# Side-chain replacements in a minibinder against a helix-turn-helix protein

The target, a helix-turn-helix domain-containing protein from Eubacteriales, presents a largely helical patch of aliphatic and aromatic side chains with charged residues alongside. A binder must cover this nonpolar surface without crowding it or burying unpaired charges. Every gain, loss or neutral effect below, like every structure, is a computational estimate rather than a measurement.

Target sequence: MQIDIKQKLKESGMTRYELAKRIGVTYPTIDNIYKGTSTSIKFEILEAICKELNCSPIDILVSDDPKMQRLLAYASKINESNNKDKSDTE

Starting design: SKAMALYLIAEIIMNFQNDAISKANADPSYVEDPKTRAELHESVEMAEEAIKMMEEEGKPELRGILKALKEAASTLKSIIN

Here is the predicted structure of the unmutated complex.
Amino acid sequence: MQIDIKQKLKESGMTRYELAKRIGVTYPTIDNIYKGTSTSIKFEILEAICKELNCSPIDILVSDDPKMQRLLAYASKINESNNKDKSDTE
Amino acid sequence: SKAMALYLIAEIIMNFQNDAISKANADPSYVEDPKTRAELHESVEMAEEAIKMMEEEGKPELRGILKALKEAASTLKSIIN
């Protein structure tokens, strides 16, 4: 299992520096996550990253296992649909 | 970790299913819509796959969510049969 924030960071228009500043961590902390050199991440930091990137942890988890890839894609789809429904009610 | 990913997946699926069960109890016509039925059948199928993977993983931290997902999926499957 890996964490990949590259696509979500690109979509946000935010630099790694800006992300680190917003969530109150050091630049190397974000840079290591971005490069994939971090082997673990604190749950608070994962949660903060997802809040700033407007995404779910399920959207940035990556696996080489095809079964896990299918489950991750499905979970992301139903989670995203739920967010769209809430947005539509405004 | 794989166990954390499975936990998150199961939680999202279970929450979706519990919401659907609540809607079906409040309005039985909810499950009569063909699009809704297709979505709920897909949810049951994906839950069964996640259950299988969690059982193969065998981690004790998954035990609670595994039981909860099994119960939600069984209930939902009964509603849409």

The 81-residue binder meets the target mainly through helices 1 and 3. Each mutant is made from, and compared with, the working design, meaning the best design so far. Replacements always refer to the binder.

## I9K/I12V/A50E

In binder helix 1, I9 packs against target L71, L72 and A75, and I12 against target I58, A75, I78 and N79. A50, in helix 3, touches target L71. This variant is predicted to lose affinity and is set aside.

The binder shifts: K9 lies against target M1 and M68, V12 moves to target I58, M68, L71 and L72, and E50 finds no lasting partner. Placing charges at two positions that faced leucine plausibly causes the displacement.

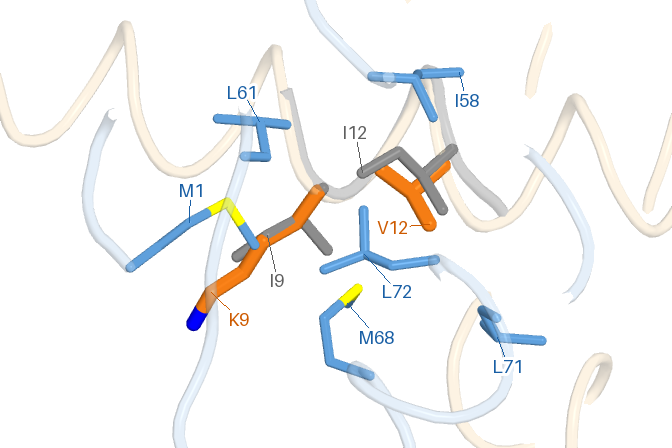
I9K and I12V near target M1, I58, M68, L71 and L72, with the old binder laid onto the new pose, old side chains in gray, new ones in orange and target residues in blue. The close-ups each come from a single predicted structure, whose polar contacts are dashed; the text follows the consensus of the predictions, so the two can differ.

## I9V/I12L

Binder I9 and I12 cover the stretch from target L71 to N79, with I12 also reaching target I58. The predicted binding outlook is likely neutral, and the working design stands.

V9 keeps the partners of I9, while L12 gives up only target I78. Modest aliphatic exchanges appear to be tolerated here.

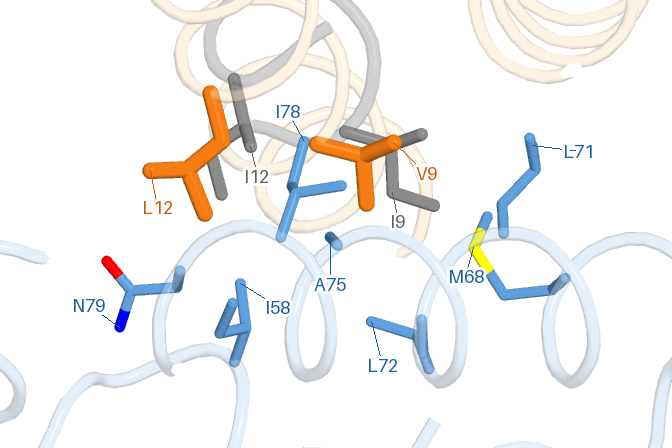
I9V and I12L with target I58, L71, L72, A75, I78 and N79.

## I13Y/M46I

Binder I13, in helix 1, touches only target Y74, while M46, in helix 3, lies across target R70, L71 and Y74. Given these replacements, computed binding stays level, and neither is kept.

Y13 spreads over target L71, Y74, A75 and I78 and hydrogen-bonds to the backbone of target L71. I46 retains the methionine's partners, and binder E49 trades target L71 for a salt bridge with target R70. Binder I9 loses target A75, so gains and losses may cancel.

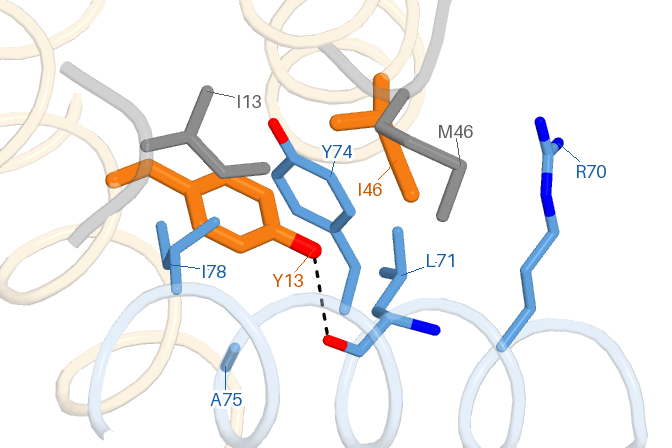
I13Y and M46I with target R70, L71, Y74, A75 and I78.

## S43G/E45D

In binder helix 3, S43 grazes target Y74 and E45 grazes target R70. The predicted affinity of this mutant about equals that of the working design, which is retained.

G43 remains just within reach of target Y74, and the shorter D45 has no persistent contact. Both original side chains probably contribute little.

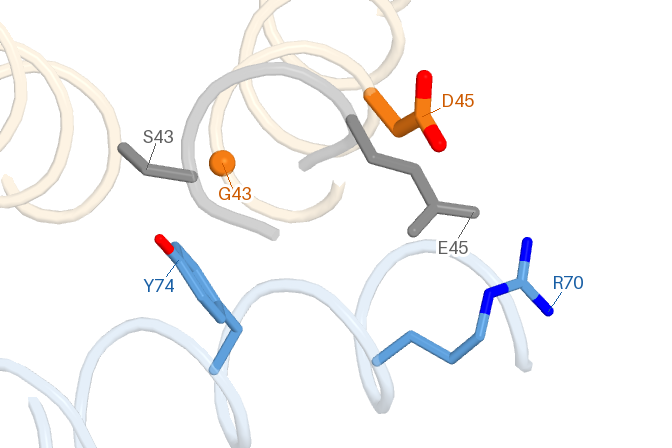
S43G and E45D with target R70 and Y74.

## L6I/S43G/E49S

Binder L6, in helix 1, rests on target M68, S43 skims target Y74, and E49, in helix 3, rests on target L71. The mutant is expected to stick about as well as the working design and is not adopted.

I6 still covers target M68, while G43 and S49 only brush the old partners. Binder L8 gains target F43 as I12 loses target N79. The main hydrophobic contacts survive, which may explain the tie.

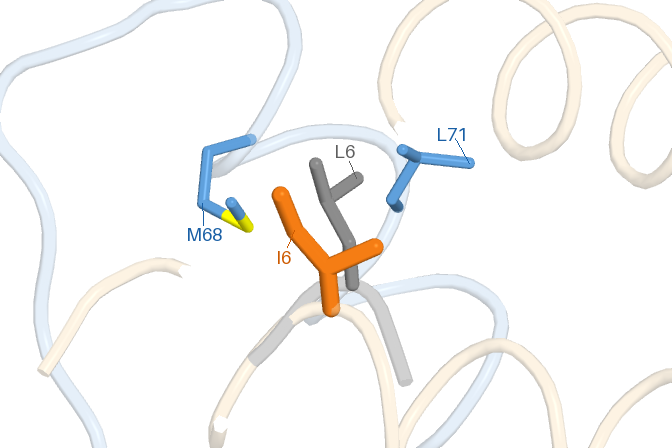
L6I with target M68 and L71.

## I12V/I13Y/F16H

Along binder helix 1, I12 contacts target I58, A75, I78 and N79, I13 contacts target Y74, and F16 contacts target I78. Carrying these replacements, the binder is improved in predicted binding and becomes the working design.

Y13 again covers target L71, Y74, A75 and I78, with its hydrogen bond to the L71 backbone. V12 keeps all but target N79, H16 stays on target I78, and binder L8 gains target F43. Since I13Y/M46I was neutral, the tyrosine may need these smaller neighbours to pay off, although no mutant isolates its effect.

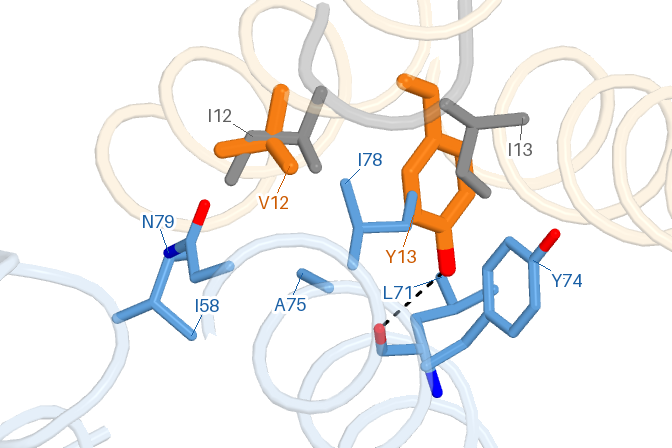
I12V and I13Y with target I58, L71, Y74, A75, I78 and N79.

## K2D/M53R

Binder K2, in the N-terminal loop, touches target M68, and M53, in helix 3, touches target K67 and L71. This variant is predicted to gain affinity, and both replacements are carried forward.

D2 keeps target M68 but sits near the like-charged target D65. R53 packs against target M68 and L71, presumably through its aliphatic stem. These contacts do not explain the gain.

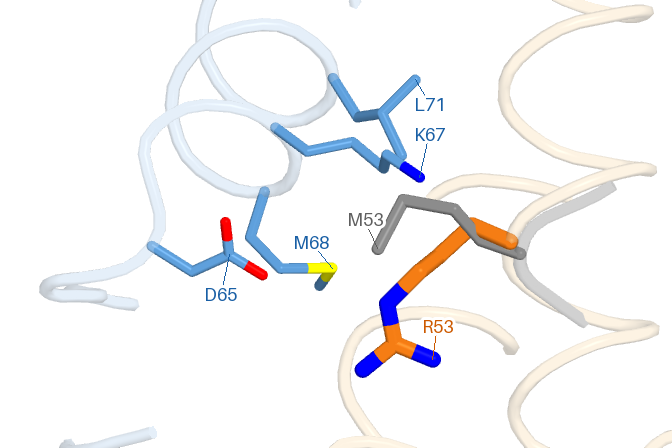
M53R with target D65, K67, M68 and L71.

## S43A/M46I

In the working design, binder S43 makes a backbone hydrogen bond with target Y74, and M46 spans target R70, L71 and Y74. The modelled binding outlook is likely neutral, so nothing is carried forward.

A43 makes only glancing contact with target Y74, and I46 releases target L71. The hydrogen bond and the methionine's longer reach both seem dispensable.

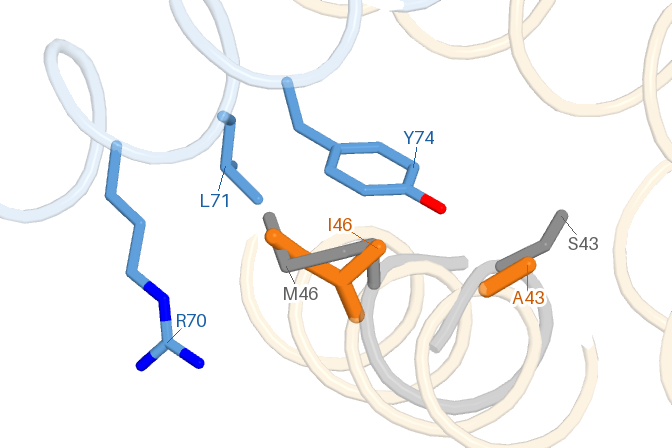
S43A and M46I with target R70, L71 and Y74.

## D2I/L8M/A50M

Binder D2 lies by target D65 and M68, L8 in helix 1 packs against target F43 and P57, and A50 touches target L71. With these replacements, predicted binding drops, and the mutant is discarded.

I2 moves to target M1, M8 adds target L46 and L61, and M50 stays on target L71. However, binder M4 loses target I41, I9 loses target L71, and V12 loses target N79. The local gains may come at the expense of how helix 1 seats overall.

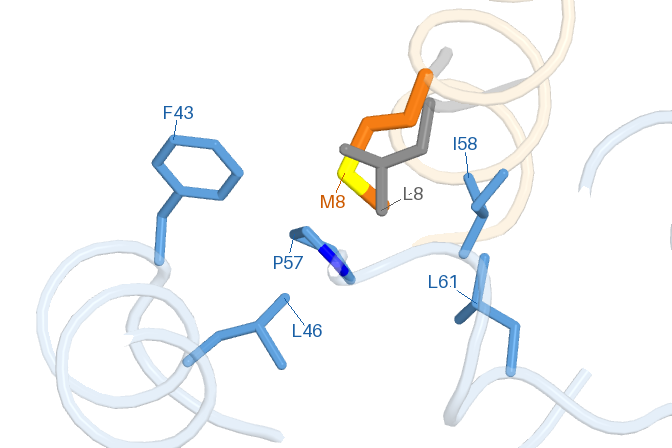
L8M with target F43, L46, P57, I58 and L61.

## M46F/A50L

Binder M46 covers target R70, L71 and Y74, and A50 shares target L71. The computed affinity conferred by this pair roughly matches that of the working design, which stays in place.

F46 touches target R70 and Y74, leaving target L71 to L50, and binder D2 loses target M68. Helix 3 apparently accommodates the extra bulk without profiting from it.

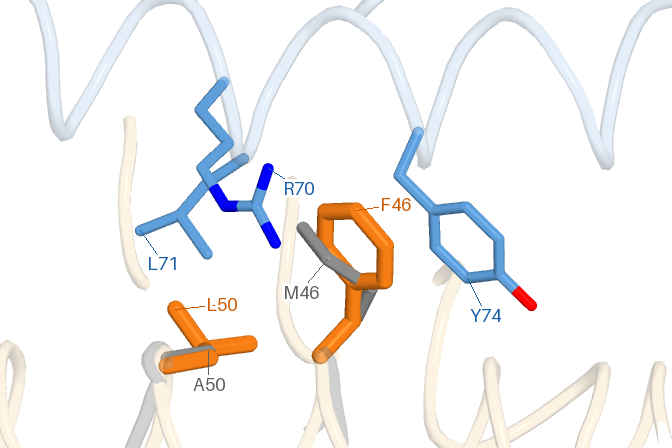
M46F and A50L with target R70, L71 and Y74.

## L6K/L8I

Binder L6 rests on target M68, and L8 on target F43 and P57. The binder bearing L6K/L8I is predicted to stick worse than the working design and is dropped.

K6 remains on target M68, and I8 adds target I58 and L61. Binder I9 exchanges target L71 for target M1. As in the L8M mutant, wider contact at position 8 accompanies that loss of L71, suggesting a less favorable seating of helix 1. A charge beside methionine may also cost.

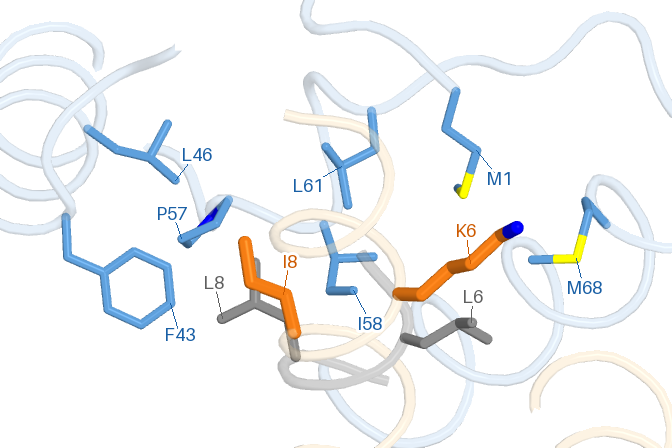
L6K and L8I with target M1, F43, P57, I58, L61 and M68.

## Y7N/I9T/V12I

In binder helix 1, Y7 contacts target F43, I9 contacts target L71 and L72, and V12 contacts target A75, I78 and N79. Carrying this set, the binder is impaired in modelled binding, and the working design remains.

N7 makes no steady contact and T9 loses target L72, although I12 picks up target I58 and binder R53 forms a salt bridge with target D65. Smaller, polar side chains at 7 and 9 probably leave nonpolar surface poorly covered.

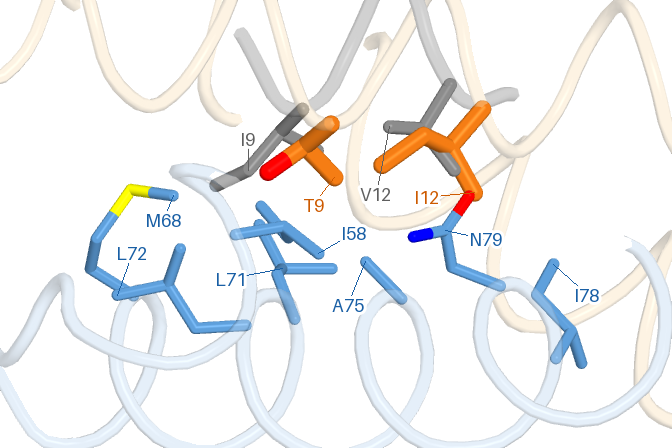
I9T and V12I with target I58, L71, L72, A75, I78 and N79.

## M46I/A50L

Binder M46 lies over target R70, L71 and Y74, with A50 also on target L71. This variant is expected to gain affinity and becomes the working design.

I46 now packs only against target Y74, and L50 against target L71. Binder D2 leaves target D65 and M68 to hydrogen-bond with the backbone of target M1. Each replacement was part of a neutral mutant earlier, so the benefit may lie in the pairing, with a compact isoleucine leaving room for leucine. Relief of the like-charge contact could also help.

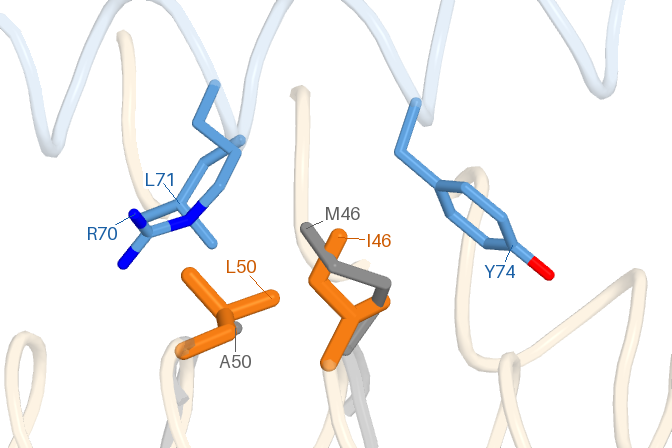
M46I and A50L with target R70, L71 and Y74.

## Y7L/V12W/H16V

Binder Y7 touches target F43, V12 sits among target I58, A75 and I78, and H16 touches target I78. The predicted binding outlook is strongly negative, and the mutant is rejected.

No reliable bound structure emerges, so new contacts cannot be assigned. Tryptophan is plausibly too large for a position that has accepted valine, leucine and isoleucine, though the other replacements may contribute.

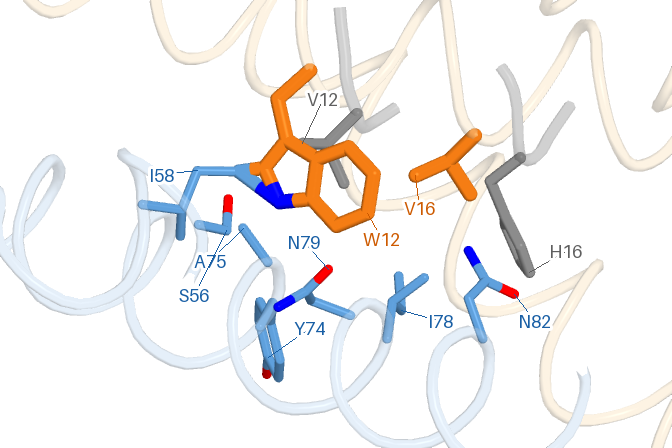
V12W and H16V with target I58, Y74, A75, I78 and N79.

## S43G/K52E

In binder helix 3, S43 brushes target Y74 and K52 has no steady partner. Computed binding stays level with this pair, which is not retained.

G43 and E52 only graze target Y74 and K67, respectively, and binder E42 stops packing against target Y74. The charge reversal is probably too peripheral to matter.

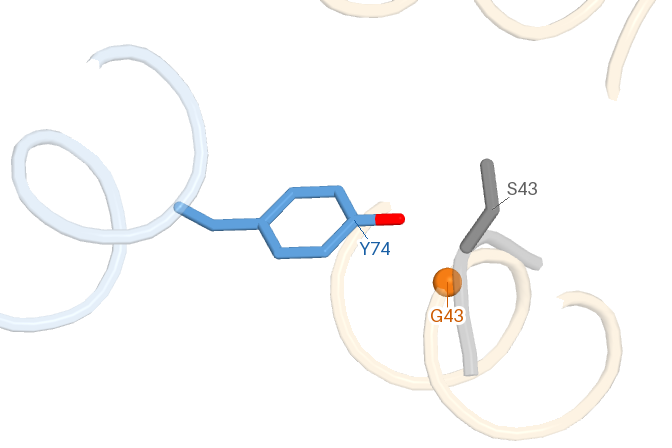
S43G with target Y74.

## D2E/Y13I/R53M

Binder D2 hydrogen-bonds to the backbone of target M1, and R53 packs against target L71. Y13 covers target L71, Y74, A75 and I78 and bonds to the L71 backbone. The mutant's predicted affinity trails that of the working design, which is kept.

E2 merely rests on target M1, M53 touches target K67 and L71, and I13 retains only target Y74. Losing the tyrosine's coverage and both hydrogen bonds is a likely cause, but their shares cannot be separated.

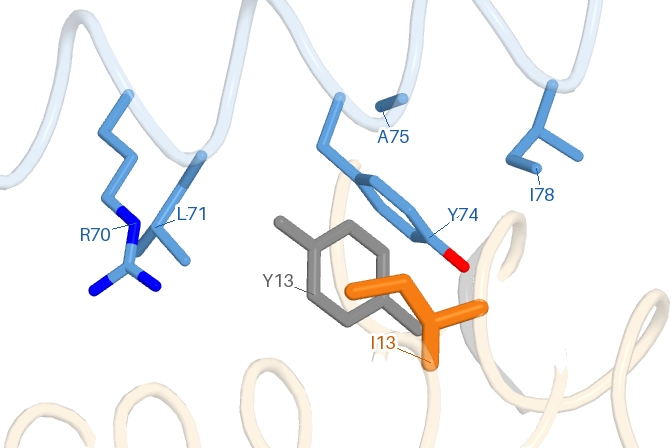
Y13I with target R70, L71, Y74, A75 and I78.

## D2V/I9W

Binder D2 bonds to the backbone of target M1, and I9 packs against target L71 and L72. This mutant is predicted to stick far worse than the working design and is not carried forward.

The complex cannot be modelled with confidence. An indole probably overfills the space that isoleucine or valine occupies at position 9, and V2 also lacks a hydrogen-bonding side chain.

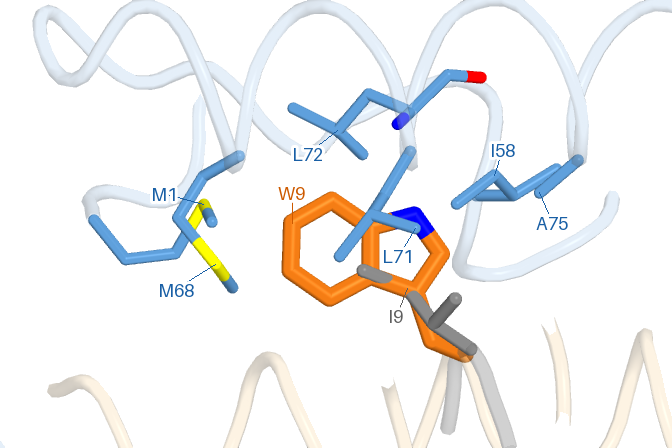
I9W with target M1, I58, M68, L71, L72 and A75.

## The final design

The best design overall carries K2D/I12V/I13Y/F16H/M46I/A50L/M53R. It is predicted to bind far better than the starting design, with a confidently modelled interface.

Final sequence: SDAMALYLIAEVYMNHQNDAISKANADPSYVEDPKTRAELHESVEIAEELIKRMEEEGKPELRGILKALKEAASTLKSIIN

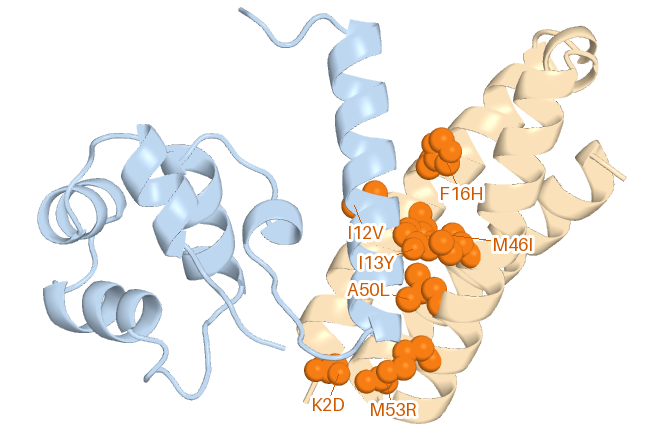
The final complex, with the target in pale blue, the binder in pale orange and side chains that differ from the start as orange spheres.

## What the target wants

The predictions favor a closely fitted helix 1, with moderate aliphatic side chains at binder positions 9 and 12: isoleucine against target L71 and L72, and valine against target I58, A75 and I78. Beside them, tyrosine at 13 supplies broad packing and a hydrogen bond to the backbone of target L71, while histidine at 16 suffices over target I78. Binder Y7 and L8 cover target F43, and a nonpolar residue at 6 covers target M68.

In helix 3, the predictions favor binder I46 on target Y74 paired with L50 on target L71. Binder E42 and E49 form salt bridges with target K77 and R70, respectively. D2 and R53 help as a pair, for unclear reasons, whereas binder positions 43, 45 and 52 seem tolerant.

The replacements to avoid, each seen only in combination, are tryptophan at 9 or 12, polar or charged residues at 7 or 9, and charges at 6 or 50. Wider contact at position 8 is also disfavored when it comes with binder I9 leaving target L71.